Mutating a minibinder against PhnG

The target is the phosphonate C-P lyase system protein PhnG from Clostridium.

Target sequence: MDRKKRTEILIRGNKNLHIELAEQIKSKYKINVVEEPENGLVMIKMRETAKRELFYLGEVLVTEAKVSINGTLGMGIVVGDNEELALNLAIIDCAYKCNFEETLCWNTLLTKEAIEINKKEFKEASKILKTKVDFRTMDV

Starting binder sequence: SPNKRMTPKERDLFKRFIALYKQTAAAGDKPKLAEQGRVLVKHLRKHAPQYADRLERALAAGTQAAIDFMEWVANQ

Structure prediction before any mutation:
């Protein structure tokens, strides 16, 4: 599972998953914190669909961490102030880069979580559409 | 020592955090504003600890009081 996909699942899904997955690695491997979690700013950019150009929207607050396991560097970055999530994302990134056997089980777990996220978001979108239809029929 | 001075890089980042805080305040996004206020305090605890508790109190007093104090600190 690619880094972007698993990061989205870990942020949008069950908020305990990053803790649980990172703990599996912490209990088995020596983790070196290369960069402690730190707050920073990143530029937000957006692709203009019609022109395929990048457009800068401003800066956003992030938290970034870096760890190493067996000389392999992993990085975690998250929007907002969340040091634990940034650190755990870095640990998880290391585990995938090292191709640890745990990541095979994690791929299955994260795939199931992605399905649950999609179900939840479809259910919420269906409620929004029903509310929009009701609003139009109520002429408000 | 509580008399630690921010380096030029630390001061520049602090000024950029202030700019974001002011933008968020103008937008009225209270949850983001609270998050960013905690980040500003954390930055001071690390790099200019003599000011951190005073910023916390200024944040509790109000957004403009916090902005006035953090801008003053940025110019020390």
């Amino acid at each position: 599972m690619d880094r972007k996909k698993r990061t989205e699942i870990l942020i949008r899904g069950n908020k305990n998953l990053h803790i649980e997955l990172a703990e599996q690695i912490k209990s088995k491997y020596k983790i070196n914190v290369v960069e402690e979690p730190e707050n920073g700013l990143v530029m937000i950019k957006m692709r203009e669909t019609a022109k395929r150009e990048l457009f800068y929207l401003g800066e956003v607050l992030v938290t970034e961490a870096k760890v190493s396991i067996n000389g392999t560097l992993g990085m975690g970055i998250v929007v907002g102030d969340n040091e634990e999530l940034a650190l755990n994302l870095a640990i998880i990134d290391c585990a995938y880069k090292c191709n640890f056997e745990e990541t095979l089980c994690w791929n299955t777990l994260l795939t199931k979580e992605a399905i649950e996220i999609n179900k939840k978001e479809f259910k919420e979108a269906s409620k929004i559409l029903k509310t929009k239809v009701d609003f139009r029929t109520m002429d408000v | 020592s509580p008399n630690k001075r921010m380096t030029p890089k630390e001061r520049d980042l602090f000024k950029r955090f202030i700019a974001l805080y002011k933008q968020t305040a103008a937008a009225g996004d209270k949850p983001k504003l609270a998050e960013q206020g905690r980040v500003l305090v954390k930055h001071l605890r690390k790099h200019a600890p003599q000011y951190a508790d005073r910023l916390e109190r200024a944040l509790a007093a109000g957004t403009q009081a916090a902005i006035d104090f953090m801008e003053w600190v940025a110019n020390q």

All structures and binding outcomes here are computational predictions, not experimental measurements.

Mutant 1. Problem: In the starting binder, Phe17 rests on target Asn39, Gly40 and Leu41, Leu20 grazes target Leu41, Glu59 and Leu61, and Lys46 forms a salt bridge with target Glu38. How would F17W+L20D+K46L fare? Solution: Likely far worse, with no reliable bound pose. A larger ring, a charge beside leucines and a lost salt bridge could each contribute. The starting design remains the current lead.

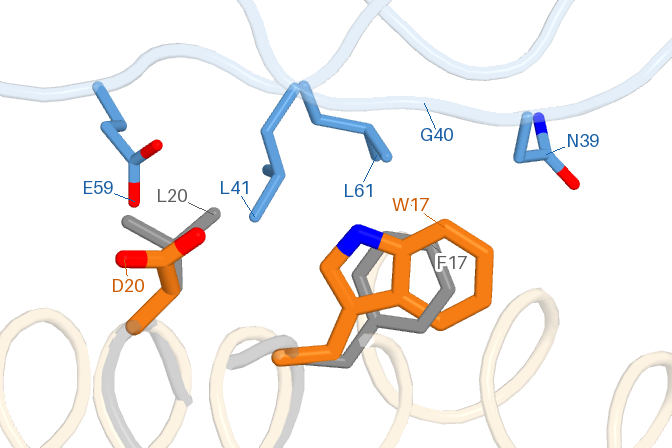
F17W+L20D overlaid on the starting pose near target Asn39, Gly40, Leu41, Glu59 and Leu61, with old side chains gray, new ones orange and target residues blue. In every panel, a dashed line is a polar contact in that particular model; only those that persist from model to model count as bonds in the text.

Mutant 2. Problem: Binder Val39, on helix 2, packs against target Asn39, Leu61 and Asp81. What does V39Y do to recognition? Solution: Predicted recognition suffers greatly, and the model cannot place the binder with confidence. Tyrosine is probably too large for the space valine fills. The lead stands.

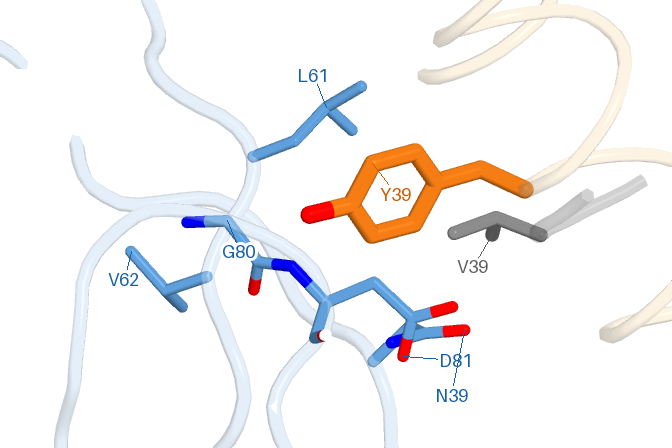
V39Y with target Asn39, Leu61, Val62, Gly80 and Asp81.

Mutant 3. Problem: Binder Glu35 lies against target Leu61, Gly80 and Asp81, hydrogen bonding to the Asp81 backbone. Binder Lys42 hydrogen bonds to target Asn39 and forms salt bridges with Asp81 and Glu83, while binder Leu20 only skims the target. Does L20I+E35R+K42S improve affinity? Solution: No, predicted affinity is far poorer, and no dependable pose emerges. Arginine may be unable to replace glutamate's backbone bond, and serine is short and uncharged. The mutant is dropped.

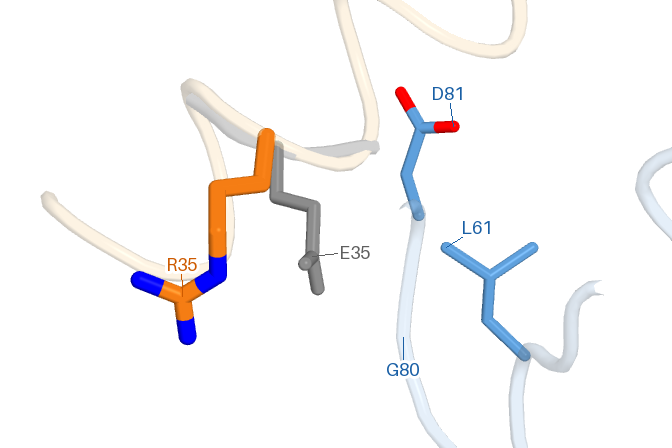
E35R overlaid on the lead's pose beside target Leu61, Gly80 and Asp81.

Mutant 4. Problem: Binder Asp12 and Thr24, on helix 1, make no lasting target contact, and Gln36, on helix 2, just brushes target Leu61. State whether D12S+T24L+Q36M is favourable for binding. Solution: Favourable, by prediction. Met36 packs against target Leu61, while Ser12 and Leu24 stay clear of the target. The design improves even though binder Lys46 loses its bridge to target Glu38. Nonpolar methionine plausibly suits leucine better than glutamine does, but no mutation is tested separately. This mutant becomes the current lead.

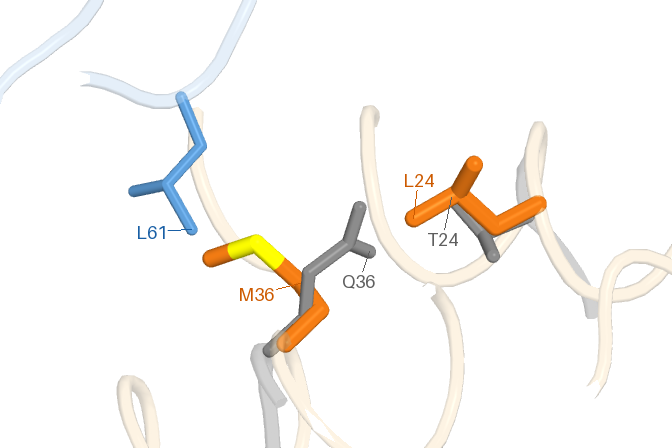
Q36M+T24L with target Leu61.

Mutant 5. Problem: In the new lead, binder Leu20 packs against target Leu61, Lys42 holds target Asn39, Asp81 and Glu83, and Lys46 lightly touches target Pro37 and Glu83. How would L20Y+K42R+K46E compare? Solution: Likely far worse. Tyr20 trades target Leu61 for Leu41 and Val60, Arg42 keeps lysine's partners, and Glu46 makes no steady contact. Binder Arg16 gains a hydrogen bond to the target Leu41 backbone. The shifted packing, or a negative charge near target glutamates, may outweigh that gain. The lead is unchanged.

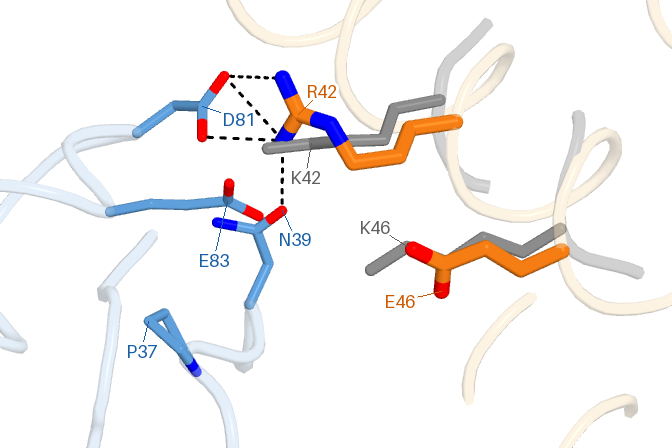
K42R+K46E with target Pro37, Asn39, Asp81 and Glu83.

Mutant 6. Problem: Binder Leu40, on helix 2, has no stable contact with the target. What is the effect of L40I on recognition? Solution: Predicted recognition improves. Ile40 does not engage the target either, but the salt bridge from binder Lys46 to target Glu38 returns. The new side chain may subtly adjust how the helix sits, though the contacts do not establish this. L40I joins the current lead.

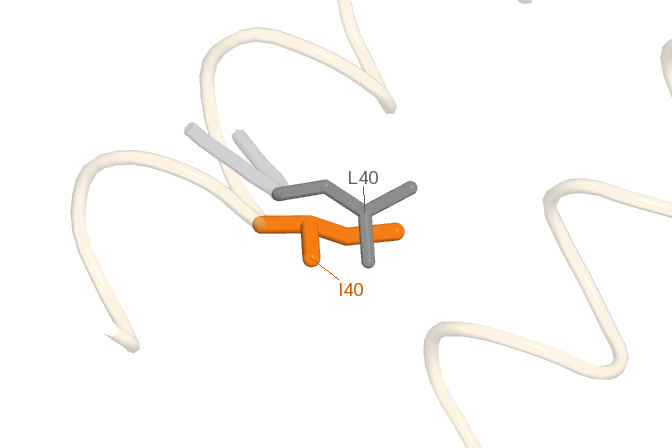
L40I, with no target residue near enough to draw.

Mutant 7. Problem: Binder Val39 still sits against target Asn39, Leu61 and Asp81. Does V39H give better affinity than the current lead has? Solution: No, computed affinity is much poorer, with no trustworthy pose. Histidine, like tyrosine, brings a ring with a polar group, suggesting that this site needs something compact and nonpolar. Valine stays.

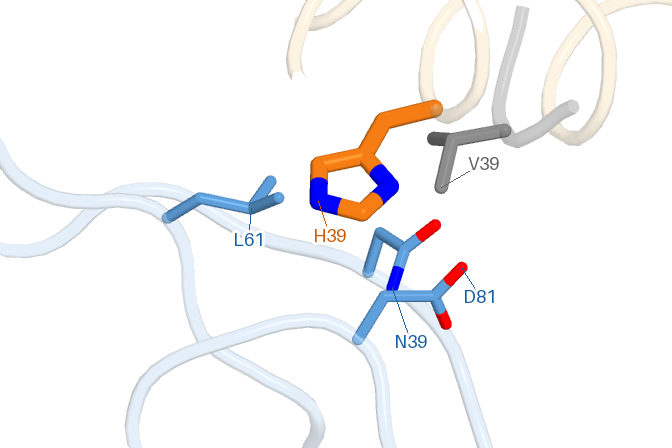
V39H with target Asn39, Leu61 and Asp81.

Mutant 8. Problem: Binder Thr7 lies in a loop, Glu10 on helix 1 and Lys32 on helix 2, none in steady contact with the target. Is T7S+E10Q+K32Q favourable or unfavourable? Solution: It is predicted to be unfavourable. The new residues also stay off the target, yet binder Leu20 loses target Leu61 and binder Lys46 loses target Glu38. The effect is presumably indirect, and the contacts do not reveal its source. The lead is kept.

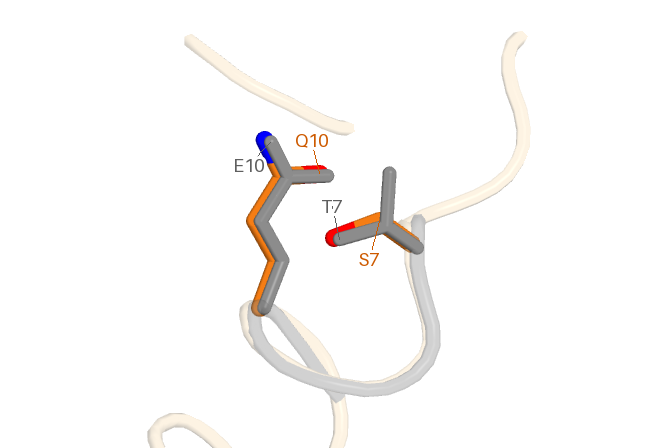
T7S+E10Q, with no target residue within drawing range.

Mutant 9. Problem: Binder Phe17 covers target Asn39 to Leu41, Glu35 bonds to the target Asp81 backbone, and Lys42 reaches target Asn39, Asp81 and Glu83. How would a binder carrying F17T+E35Q+K42Q fare? Solution: Likely far worse than the lead, with its placement left uncertain. Threonine offers less packing surface and the glutamines carry no charge, so several contacts may weaken together. None of these mutations is kept.

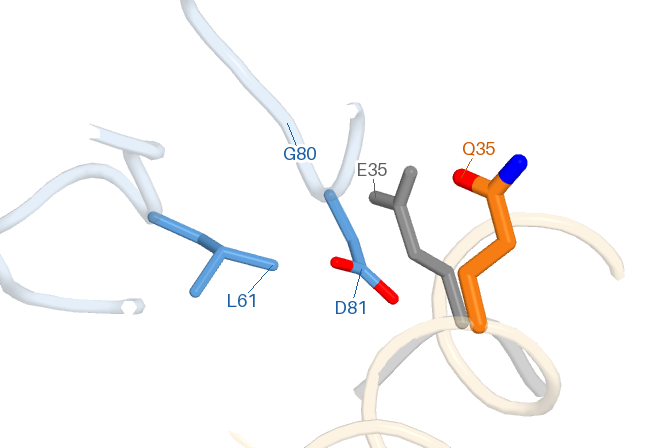
E35Q superimposed on the lead's pose near target Leu61, Gly80 and Asp81.

Mutant 10. Problem: Binder Phe17 lies on target Asn39 to Leu41, Leu20 on target Leu61, and Val39 on target Asn39, Leu61 and Asp81. How does F17Y+L20M+V39D affect recognition? Solution: Modelled recognition suffers badly, and no convincing complex forms. Aspartate would put a negative charge beside target Asp81 and nonpolar Leu61, a plausible cause, although the other mutations may share the blame. The lead stands.

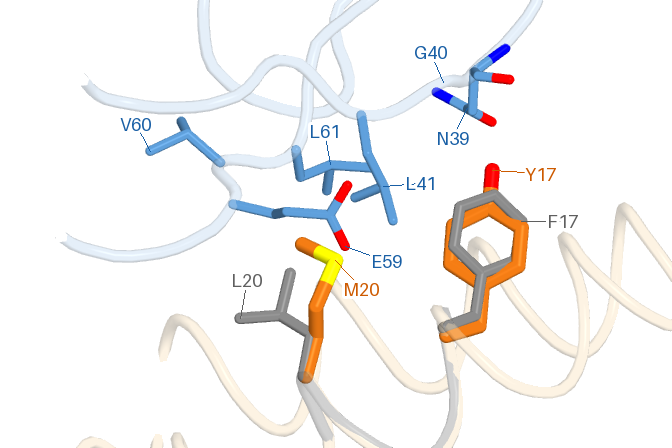
F17Y+L20M overlaid on the lead's pose with target Asn39, Gly40, Leu41, Glu59, Val60 and Leu61.

Mutant 11. Problem: Binder Lys46, on helix 2, pairs with target Glu38. Does K46E raise affinity? Solution: No, expected affinity is far poorer, and the model finds no secure pose. Mutant 4 improved without this salt bridge, so repulsion from the acidic target surface is a likelier explanation than the lost bridge alone. The same mutation may have hurt mutant 5. Lysine stays.

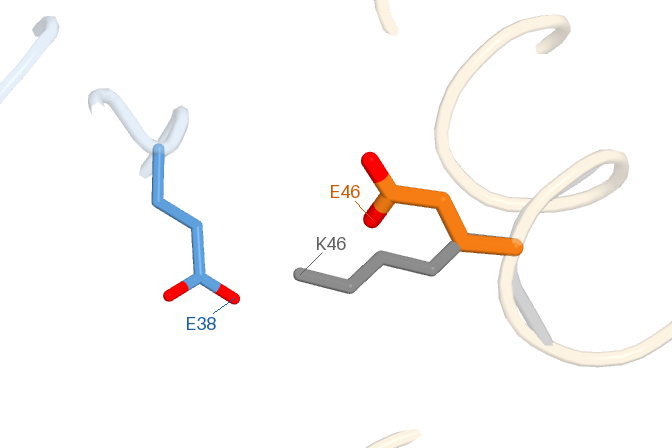
K46E placed on the lead's pose beside target Glu38.

Mutant 12. Problem: Binder Arg16, on helix 1, packs against target Leu41 and forms a salt bridge with target Glu59. Binder Leu20 and Met36 both touch target Leu61. State whether R16K+L20V+M36R helps binding. Solution: The prediction is strongly unfavourable, with no reliable pose. Lysine keeps the charge but has less reach, valine is shorter than leucine, and arginine brings charge to a nonpolar contact. Any of these could matter, and the mutant is discarded.

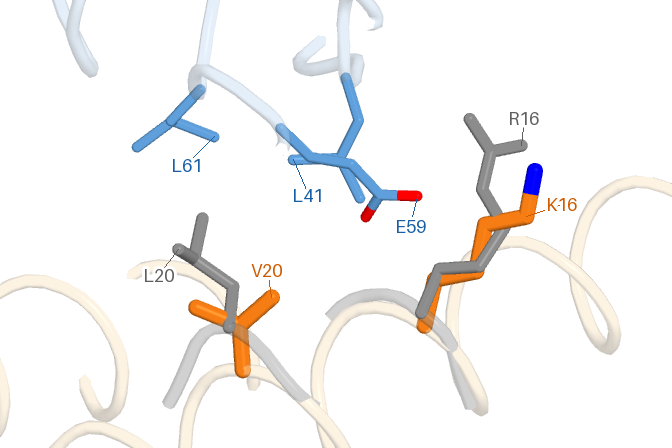
R16K+L20V with target Leu41, Glu59 and Leu61.

Mutant 13. Problem: Binder Lys42 hydrogen bonds to target Asn39 and bridges to target Asp81 and Glu83. How would K42A fare against the current lead? Solution: Likely far worse, and the bound position becomes uncertain. Alanine can make none of those bonds, so this single mutation suggests that Lys42 anchors helix 2 to the acidic patch. The lead is retained.

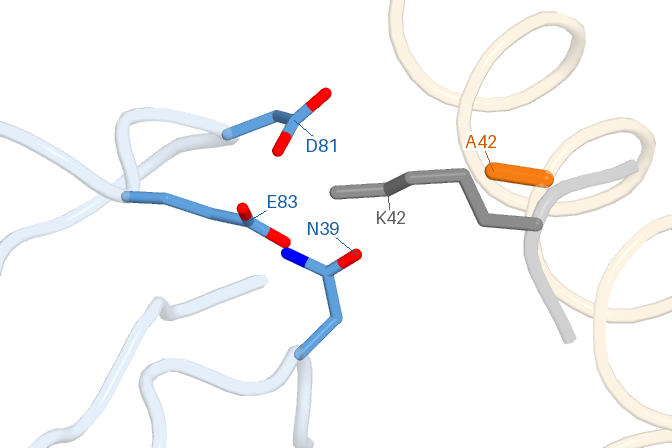
K42A with target Asn39, Asp81 and Glu83.

Mutant 14. Problem: Binder Glu35 rests on target Leu61, Gly80 and Asp81 and bonds to the Asp81 backbone. What does E35K do to recognition? Solution: Predicted recognition suffers greatly. Lys35 makes no lasting target contact, and binder Leu20 loses target Leu61. A positive charge near target Asp81 might look attractive, but glutamate probably accepts a hydrogen bond from the backbone, which lysine's charged tip cannot do. Glutamate stays.

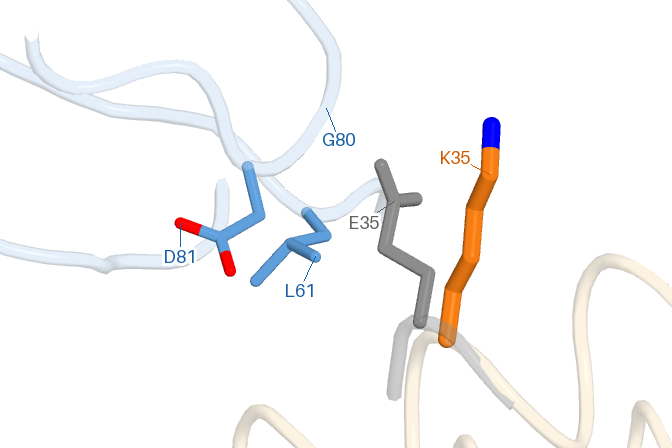
E35K with target Leu61, Gly80 and Asp81.

Mutant 15. Problem: Binder Arg16 contacts target Leu41 and Glu59, Phe17 covers target Asn39 to Leu41, and Glu35 holds the target Asp81 backbone. Does R16E+F17M+E35A give better affinity? Solution: No, predicted affinity is much poorer, without a credible pose. Glu16 would likely repel target Glu59, methionine lacks the flat ring, and alanine cannot make the backbone bond. Their separate effects are unknown, and the lead is unchanged.

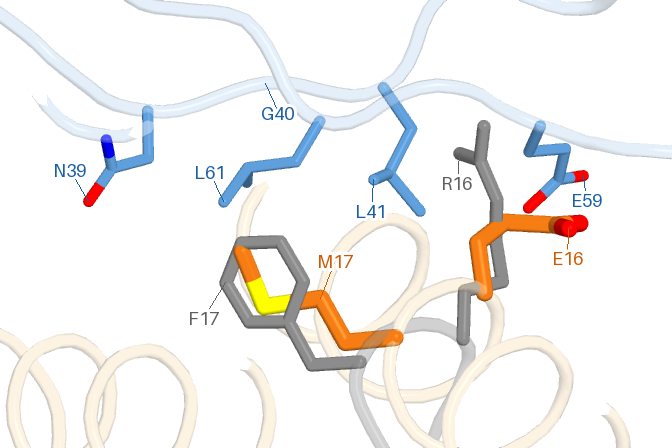
F17M+R16E with target Asn39, Gly40, Leu41, Glu59 and Leu61.

Mutant 16. Problem: Binder Lys42 links target Asn39, Asp81 and Glu83. State whether K42R is favourable or unfavourable. Solution: Unfavourable in the model, though less so than K42A. Arg42 keeps target Asn39 and Asp81 but loses Glu83. Arginine did reach Glu83 in mutant 5, so that loss depends on context. Positive charge seems to preserve much of the interaction, with lysine's slimmer tip perhaps fitting better. Lysine stays.

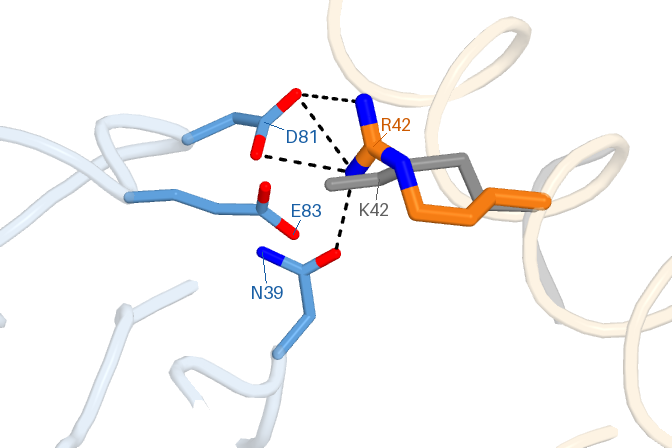
K42R with target Asn39, Asp81 and Glu83.

The best design is mutant 6, which carries D12S+T24L+Q36M+L40I. It is predicted to bind far better than the starting binder, with a confidently modelled interface.

Final binder sequence: SPNKRMTPKERSLFKRFIALYKQLAAAGDKPKLAEMGRVIVKHLRKHAPQYADRLERALAAGTQAAIDFMEWVANQ

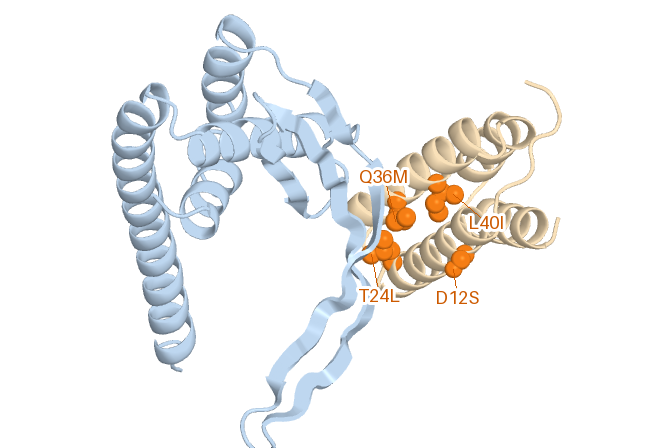
The whole final complex, with the target pale blue, the binder pale orange and the side chains that differ from the start as orange spheres.

The predictions favor a binder that covers the target's strand residues Asn39 to Leu41 and Leu61 with nonpolar side chains. Binder Leu13 and Phe17 lie on target Leu41, while Leu20, Met36 and Val39 gather around target Leu61. Binder position 39 appears to need a compact, nonpolar residue such as valine. Isoleucine is preferred to leucine at binder position 40, although it makes no steady target contact.

Around that packing, the predictions favor positive charges facing the target's acids: binder Arg16 for Glu59, Lys42 for Asp81 and Glu83, and Lys46 for Glu38. Binder position 35 is the exception, where glutamate bonds to the target Asp81 backbone. Support is firmest at positions 35, 39, 42 and 46, each tested alone, whereas 16, 17, 20 and 36 change only in combinations. The predictions argue against rings at 39, lysine at 35, replacing lysine at 42 and a negative charge at 46.